Substitutions in a nanobody against haloacid dehalogenase

The binder covers a mostly helical surface of haloacid dehalogenase, where nonpolar side chains lie among charged and polar ones. All structures and changes in binding described here are computed predictions, with no laboratory measurement behind them.

Target sequence: MQAIIFDCDGVLADTERDGHLPAFNCTFREVGLPLEWTVEEYAHLVHIGGGKERMATLFDGPLRGTRWDVDRTEQTALLADWHRRKTQHYVDLVASGALPGRPGIRRITEDAATSGCLLAVASTSAEVSVRTVLEHVVGNELASRFSIFAGDIVAAKKPAPDIYLHALKDLEVPASAALVIEDSGIGCQAAIAAGLRVVVTTSIFTGGDDFSGAATVLSSLGDPDLERAITQSSAAGLDWPDVVGFDDLARLFETDARLTGHVTAK

Starting nanobody sequence: EVQLQESGGGLVQAGGSLRLSCAASGSDLIILLMGWYRQAPGKQREVVAVISSSGTANYVDSVKGRFTISRDNAKNTVYLQMNSLKPEDTAVYYCNVFGNPGSIKGEWGKGTLVTVSS

Predicted starting complex, target first:
């Protein structure tokens, strides 16, 4: 295993319910929009791969017949402004310490860095948002060792594989030597389509998603003193501990070596 | 819960100035947005100005250039400097806040009355 590529939202932290949703609603209030997304409404929006694209849906619904019922050129300008405001609210919220890192993320990234494994984040979120969460979760020094692939750097967003293919090309790592940590069905599909092995750690909005092709589906990576991991499904019946370590993830890449050893030695 | 205490209202002649203040109190407050709202007799409550935690301010058109919103994040306090007051600015002024997670339930307080005589 030469690289681990993390998704950000729902993987590094529970950012959708506790970060992005409040930041969107703060923006709506700030600019005078006559609406607020509930957790239930937002649960349907998280399957849209970008924040601007989620807000664009407002023009096809609640903003019709309002003063914001404007042409597409003006809609694009509004979305850019709203996204900039939302990004700042999100950054301020994360910097306040409101979003703790998910179980095991810091521990795994420390072990990966010590082992010389490349570290990356691949996300549809704005780069400053991703960087802020990463720095908060793993600390500034360890965060500086990550390659960050975020924002509008690819034309096609998840579930298209483009962000992961871009990451592999820039890292100079073959898909067969990299692992993706994802929380969502659309992220899992993107990674599978890029030829990557995927470990899923489900988050609040993604427990019912389709994770076909994932190596395993876990509740989290687990921590010794906090939340323990629960294996929800596992390919080939692999056993996973309730605290997943770097070596446990690396075993996904030793299976072919064992099969080769069985053919030649056993 | 958050508690809000508005102050600084009063009677002033047209063209005069007032400074409103509002302190938010409660444990472990994370306040993203603070704002001033007003309700004139027989009208609905309307936004006057809002300010983000980074200091970005937004105003209703009728007060732009006359009113200035500011905040002190360390004290969780929002201010409204009201200059060049007009009779149309007569209202009860309320503050409100928006934050996350789980700490902000905005009930409207008593507000502070601003009366602008012609």
């Amino acid at each position: 295993m030469q690289a681990i590529i993390f998704d950000c939202d729902g993987v590094l932290a529970d950012t959708e319910r506790d970060g992005h949703l409040p930041a969107f609603n703060c923006t709506f209030r700030e600019v005078g929009l006559p609406l607020e997304w509930t957790v239930e409404e937002y649960a349907h929006l998280v399957h849209i791969g970008g924040g601007k694209e989620r807000m664009a849906t407002l023009f096809d619904g609640p903003l019709r017949g309002t003063r914001w019922d404007v042409d597409r050129t003006e809609q694009t300008a509004l979305l850019a402004d709203w996204h900039r405001r939302k990004t700042q609210h999100y950054v301020d919220l994360v910097a306040s310490g409101a979003l703790p890192g998910r179980p095991g993320i810091r521990r795994i990234t420390e072990d990966a860095a010590t082992s010389g494994c490349l570290l990356a984040v691949a996300s549809t979120s704005a780069e400053v948002s991703v960087r802020t969460v990463l720095e908060h979760v793993v600390g500034n020094e360890l965060a500086s060792r990550f390659s960050i692939f975020a924002g509008d750097i690819v034309a096609a967003k998840k579930p298209a594989p483009d962000i992961y293919l871009h990451a592999l090309k820039d890292l100079e790592v073959p898909a067969s030597a990299a692992l993706v940590i994802e929380d969502s069905g659309i992220g899992c599909q993107a990674a599978i389509a890029a030829g990557l092995r995927v470990v899923v750690t489900t988050s609040i909005f993604t427990g019912g998603d389709d994770f076909s092709g994932a190596a395993t589906v876990l509740s989290s990576l687990g921590d010794p003193d906090l939340e323990r991991a629960i294996t929800q499904s596992s390919a080939a019946g692999l056993d996973w501990p309730d605290v997943v370590g770097f070596d446990d993830l690396a075993r996904l890449f030793e299976t072919d070596a064992r099969l080769t050893g069985h053919v030649t030695a056993k | 819960e958050v508690q809000l205490q508005e102050s600084g209202g009063g009677l002033v002649q047209a063209g005069g100035s007032l400074r409103l203040s509002c302190a938010a109190s409660g444990s472990d407050l994370i306040i993203l947005l603070m704002g001033w709202y007003r309700q004139a007799p027989g009208k609905q409550r309307e936004v006057v100005a809002v300010i983000s935690s980074s200091g970005t301010a937004n105003y209703v058109d009728s007060v732009k250039g006359r009113f200035t919103i500011s905040r002190d994040n360390a004290k969780n306090t929002v201010y409204l400097q009201m200059n060049s007051l007009k009779p149309e600015d007569t209202a009860v002024y309320y503050c409100n806040v928006f934050g996350n997670p789980g700490s902000i339930k905005g009930e409207w307080g008593k507000g502070t009355l601003v009366t602008v005589s012609s």

Residues are numbered sequentially along each chain, without an antibody numbering scheme. In the starting model, the binder's three variable loops, CDR1, CDR2 and CDR3, all touch the target. Each design is built on and compared with the baseline, the best design up to that point.

1. What do S53N and N58H, both in CDR2, do to the starting design? Result: The predicted effect is strongly negative. In the baseline, binder S53 hydrogen-bonds to target D92, while binder N58 just reaches target E30 and R85. The variant cannot be placed reliably on the target, so its contacts are unknown. Both new side chains are larger and may fit poorly, but neither can be singled out.

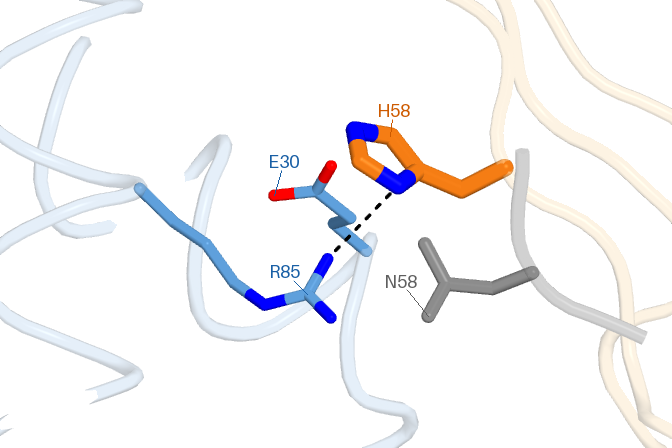
Binder substitution N58H near target E30 and R85, with the old side chain in gray, the new one in orange and target residues in blue. Only one of the repeated predictions is pictured each time, with dashes for its possible hydrogen bonds; the description keeps to bonds found in a majority of the models.

2. How does the binder fare with D28T in CDR1 and S53L in CDR2? Result: The predicted effect is positive, and this becomes the baseline. Binder position 28 has no lasting target contact as either residue. At 53, leucine gives up serine's hydrogen bond to target D92 and packs against that residue instead. Covering more surface may be worth more than an exposed hydrogen bond, for which water competes, although removing the charge at 28 could also contribute.

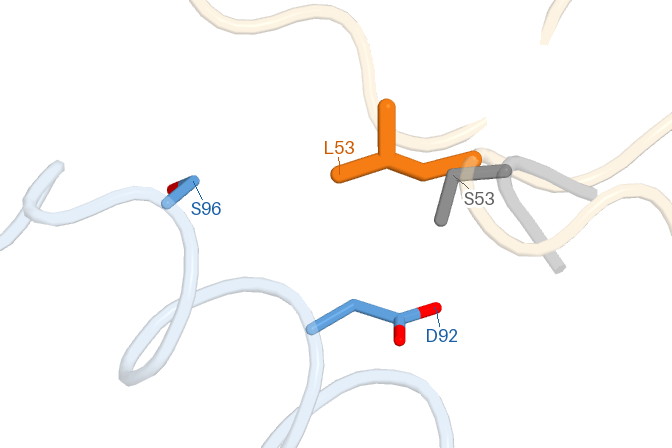
Binder substitution S53L with target D92 and S96.

3. What follows from I30V in CDR1 together with N100I in CDR3? Result: The pair has a positive predicted effect and is carried forward. The smaller valine keeps binder position 30 against target S96 and A98. Binder N100 rests on target L93 alone, whereas isoleucine also reaches P22. A hydrocarbon side chain suits these two nonpolar neighbors, which makes N100I a plausible contributor, though it is not tested alone.

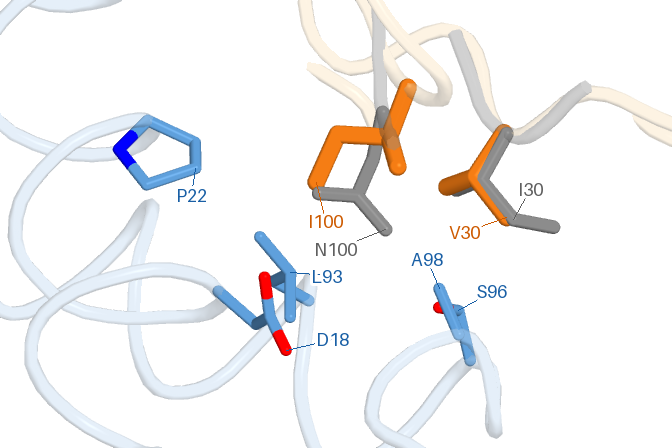
Binder substitutions N100I and I30V with target P22, L93, S96 and A98.

4. What happens with N58Y in CDR2 and K105R in CDR3? Result: The predicted effect is large and negative. In this baseline, binder N58 hydrogen-bonds to target E30 and R85, and binder K105 only grazes target E36. No dependable binding arrangement emerges for the variant. Tyrosine may be too bulky to reproduce asparagine's short polar links, but a role for the arginine cannot be excluded.

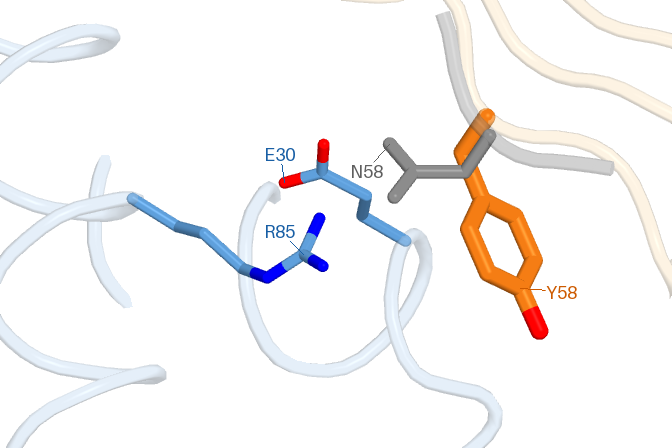
Binder substitution N58Y with target E30 and R85.

5. What if V30I and L53S restore the starting residues at these CDR1 and CDR2 positions? Result: In the prediction, the effect is sharply negative. Binder I30 still touches target S96 but lacks valine's contact with A98. Binder S53 regains the hydrogen bond to target D92 in place of leucine's packing. Together with design 2, this suggests that the packing is worth more, although both reversions may matter.

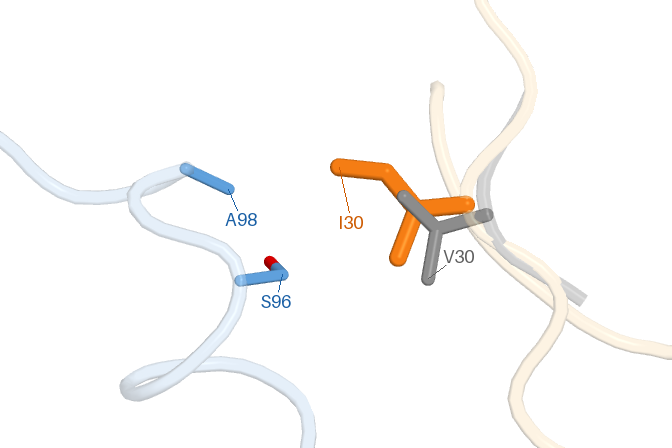
Binder substitution V30I with target S96 and A98.

6. How do L32F in CDR1 and I100L in CDR3 affect the interface? Result: Their predicted effect is heavily negative. Binder L32 normally sits against target C26 and L93, with binder I100 against P22 and the same L93. The variant has no trustworthy modelled position. A rigid phenyl ring could crowd the space that leucine fills, while I100L changes shape without adding bulk, so L32F seems the likelier cause.

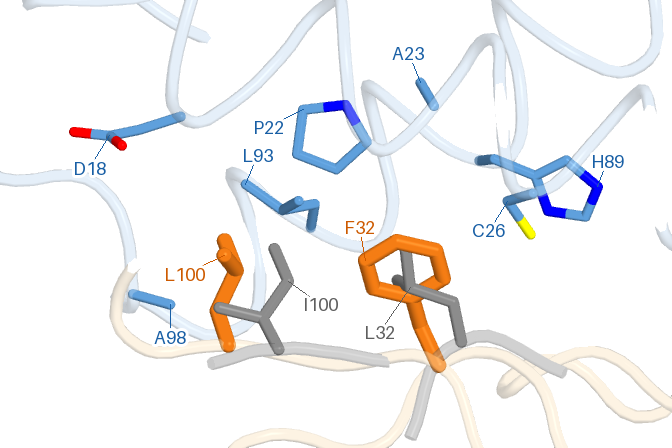
Binder substitutions L32F and I100L with target P22, C26, H89 and L93.

7. What comes of L33R in CDR1 with S54I in CDR2? Result: A large negative effect is predicted. In the baseline, binder L33 lies against target R29 and E30, and binder S54 bonds to target D92 through both backbone and side chain. The variant's placement is too uncertain to read contacts from. Arginine might pair with E30, but it would also bring positive charge close to R29, and isoleucine lacks serine's hydroxyl. Either could explain the loss.

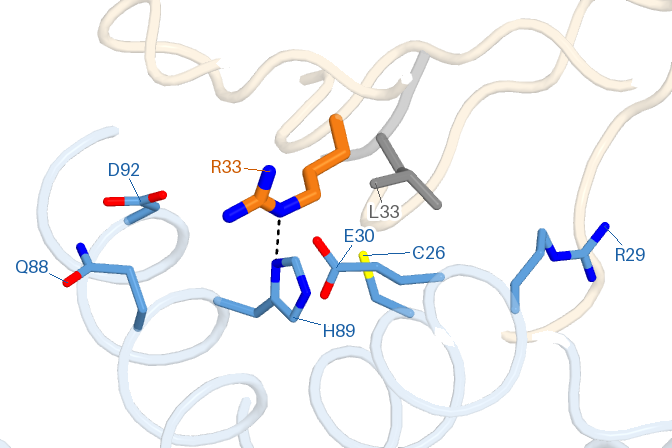
Binder substitution L33R with target C26, R29, E30 and D92.

8. Where do V97A and F98H, neighbors in CDR3, leave the design? Result: The predicted effect is negative by a wide margin. Alanine loses the faint contact of binder V97 with target R29. Binder H98 meets the same target residues as phenylalanine, N25, C26 and R29, so the contacts alone explain little. The smaller, more polar ring may cover this patch less well, or alanine may give the loop less support.

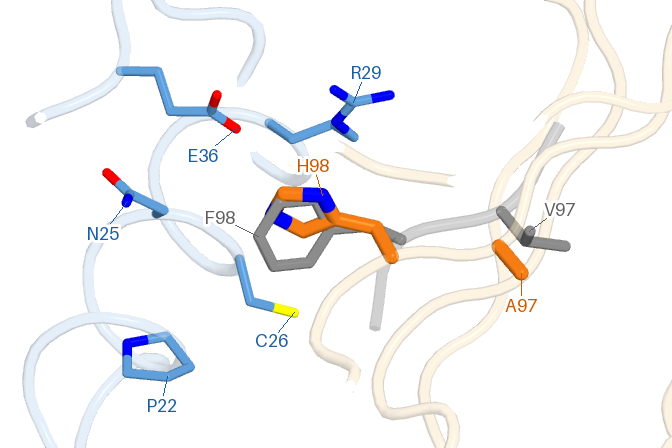
Binder substitutions F98H and V97A with target N25, C26 and R29.

9. What is the effect of G99A and I104G, both in CDR3? Result: It is predicted to be positive, and both substitutions join the baseline. Binder position 99 makes no persistent target contact before or after. Binder I104 makes none either, but glycine there forms a backbone hydrogen bond to target R29. Elsewhere, binder S54 gains packing against target Q88. Glycine's flexibility may let the backbone turn toward R29, while alanine may steady the loop, and their shares cannot be separated.

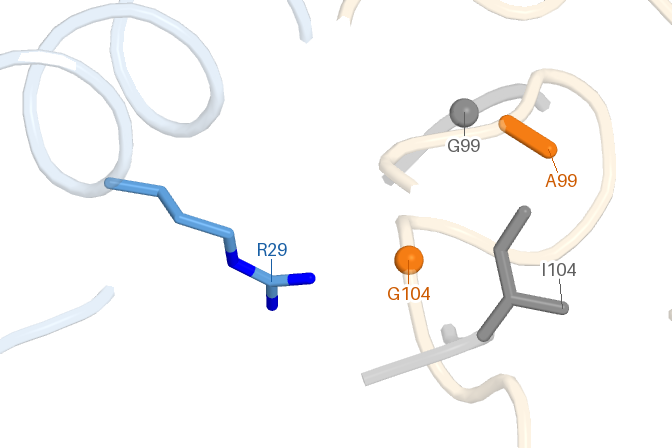
Binder substitutions I104G and G99A with target R29.

10. How does the design respond to S54I in CDR2 and G104P in CDR3? Result: The predicted effect is strongly negative. Binder I54 still packs against target Q88, but the backbone hydrogen bond to D92 disappears. Proline, which restricts the backbone, loses the bond from binder position 104 to target R29. Binder N96 gains a hydrogen bond to R29, while binder V50 loses contact with target E30. The new bond apparently cannot make up for these losses.

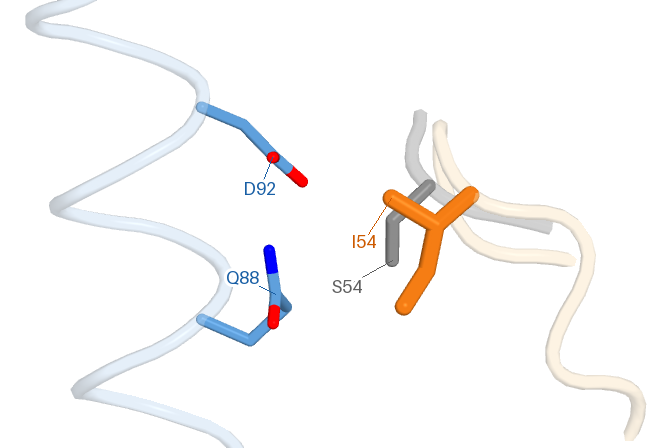
Binder substitution S54I with target Q88 and D92.

11. What do I100L and S103P do in CDR3? Result: The predicted effect is about neutral, so the baseline stays. Binder L100 covers target P22 and L93 just as isoleucine does. Binder S103 only brushes target R29 and E36, and proline keeps the light touch on E36. Leucine thus appears acceptable at 100, which adds to the suspicion of L32F in design 6, although that design has an earlier baseline.

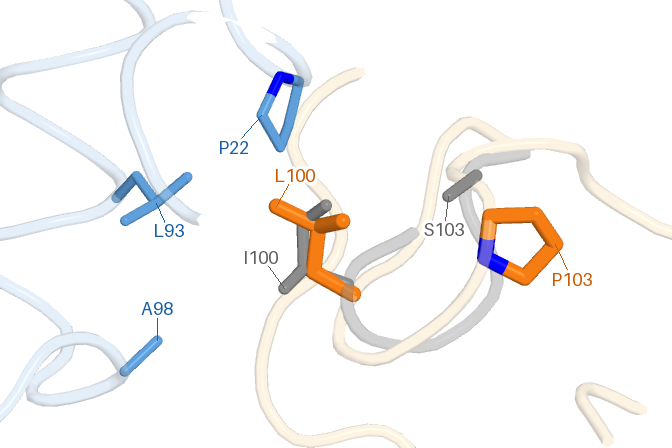
Binder substitutions I100L and S103P with target P22, L93 and A98.

12. What happens when CDR2 carries L53N and N58Y? Result: The prediction shows a large negative effect. Binder N53 scarcely reaches target D92, where leucine packs. Binder Y58 loses asparagine's hydrogen bond to target R85 and only skims E30, and binder S54 no longer rests on target Q88. The loop seems to loosen at several points. This is consistent with designs 1 and 4, though position 58 never changes alone.

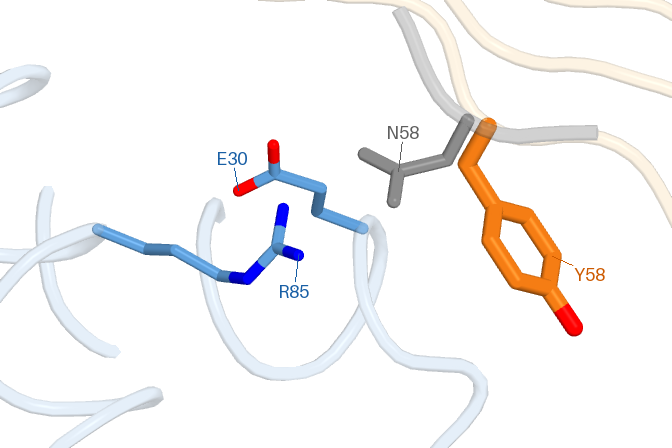
Binder substitution N58Y with target E30 and R85.

13. How do the CDR3 substitutions F98Y and S103Y turn out? Result: Together they have a strongly negative predicted effect. Binder Y98 retains phenylalanine's contacts with target P22, N25, C26 and R29. Binder Y103 trades serine's faint contacts for packing on target P22 and a hydrogen bond to the backbone of R17. Binder S54 gains a hydrogen bond to target D92, while binder V50 loses its packing on E30. The contacts do not readily explain the drop, though a more polar ring at 98 may be unfavorable, as suggested for design 8.

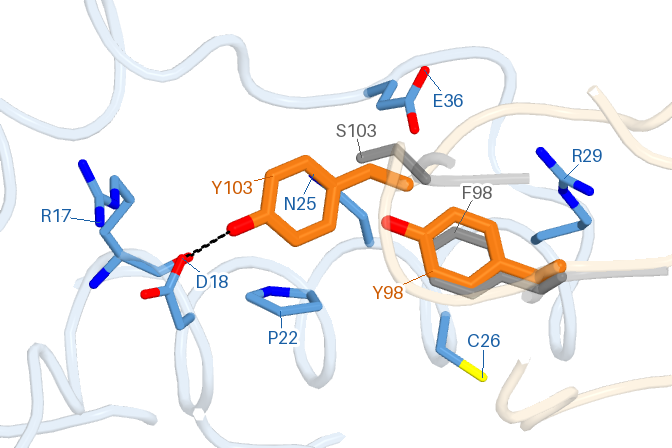
Binder substitutions F98Y and S103Y with target R17, P22, C26 and R29.

14. What do V30I in CDR1 and I100A in CDR3 bring? Result: The predicted effect is essentially nil, and the baseline is kept. Binder position 30 touches target S96 as either residue, and even alanine at 100 reaches target P22 and L93. Unless the two changes offset each other, both positions tolerate some variation in size. This also points to L53S as the likelier cause of the loss in design 5.

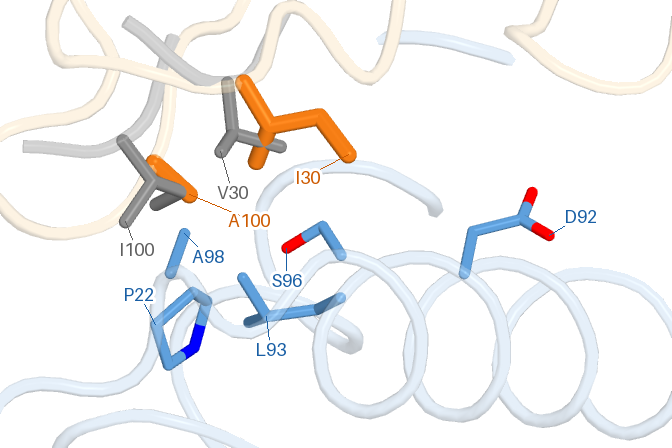
Binder substitutions V30I and I100A with target P22, L93 and S96.

The best overall is design 9, which carries D28T, I30V, S53L, G99A, N100I and I104G. It is predicted to be far better than the start, with moderate confidence in its modelled interface.

Final nanobody sequence: EVQLQESGGGLVQAGGSLRLSCAASGSTLVILLMGWYRQAPGKQREVVAVISLSGTANYVDSVKGRFTISRDNAKNTVYLQMNSLKPEDTAVYYCNVFAIPGSGKGEWGKGTLVTVSS

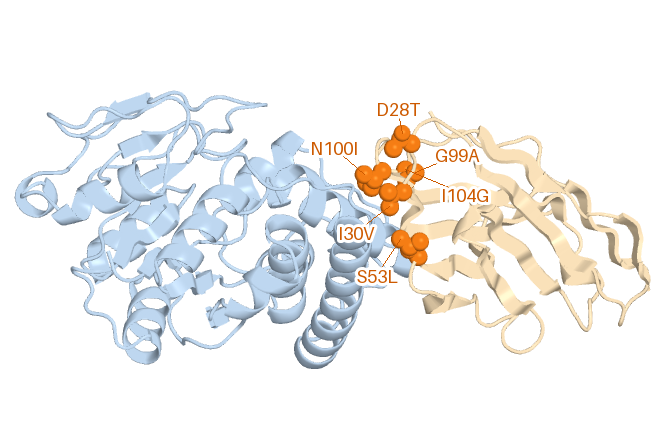
The whole final complex, with the target in pale blue, the binder in pale orange and side chains that differ from the start as orange spheres.

What does this target want from a binder? The predictions favor nonpolar cover over target P22, C26 and L93, supplied by binder L32, F98 and an aliphatic residue at 100, where isoleucine, leucine and alanine all appear to serve. They also favor packing against charged target residues, with binder L33 on R29 and E30, V50 on E30 and L53 on D92. At binder position 30, valine or isoleucine can meet target S96.

The favored polar links come from small residues and the backbone: binder N58 to target R85, the backbone of S54 to D92, and the backbones of V97 and G104 to R29. The predictions argue against rings at binder positions 32 and 58, more polar rings at 98, arginine at 33, serine or asparagine at 53, isoleucine at 54 and proline at 104. Because every substitution is tested in a pair, these preferences remain inferences.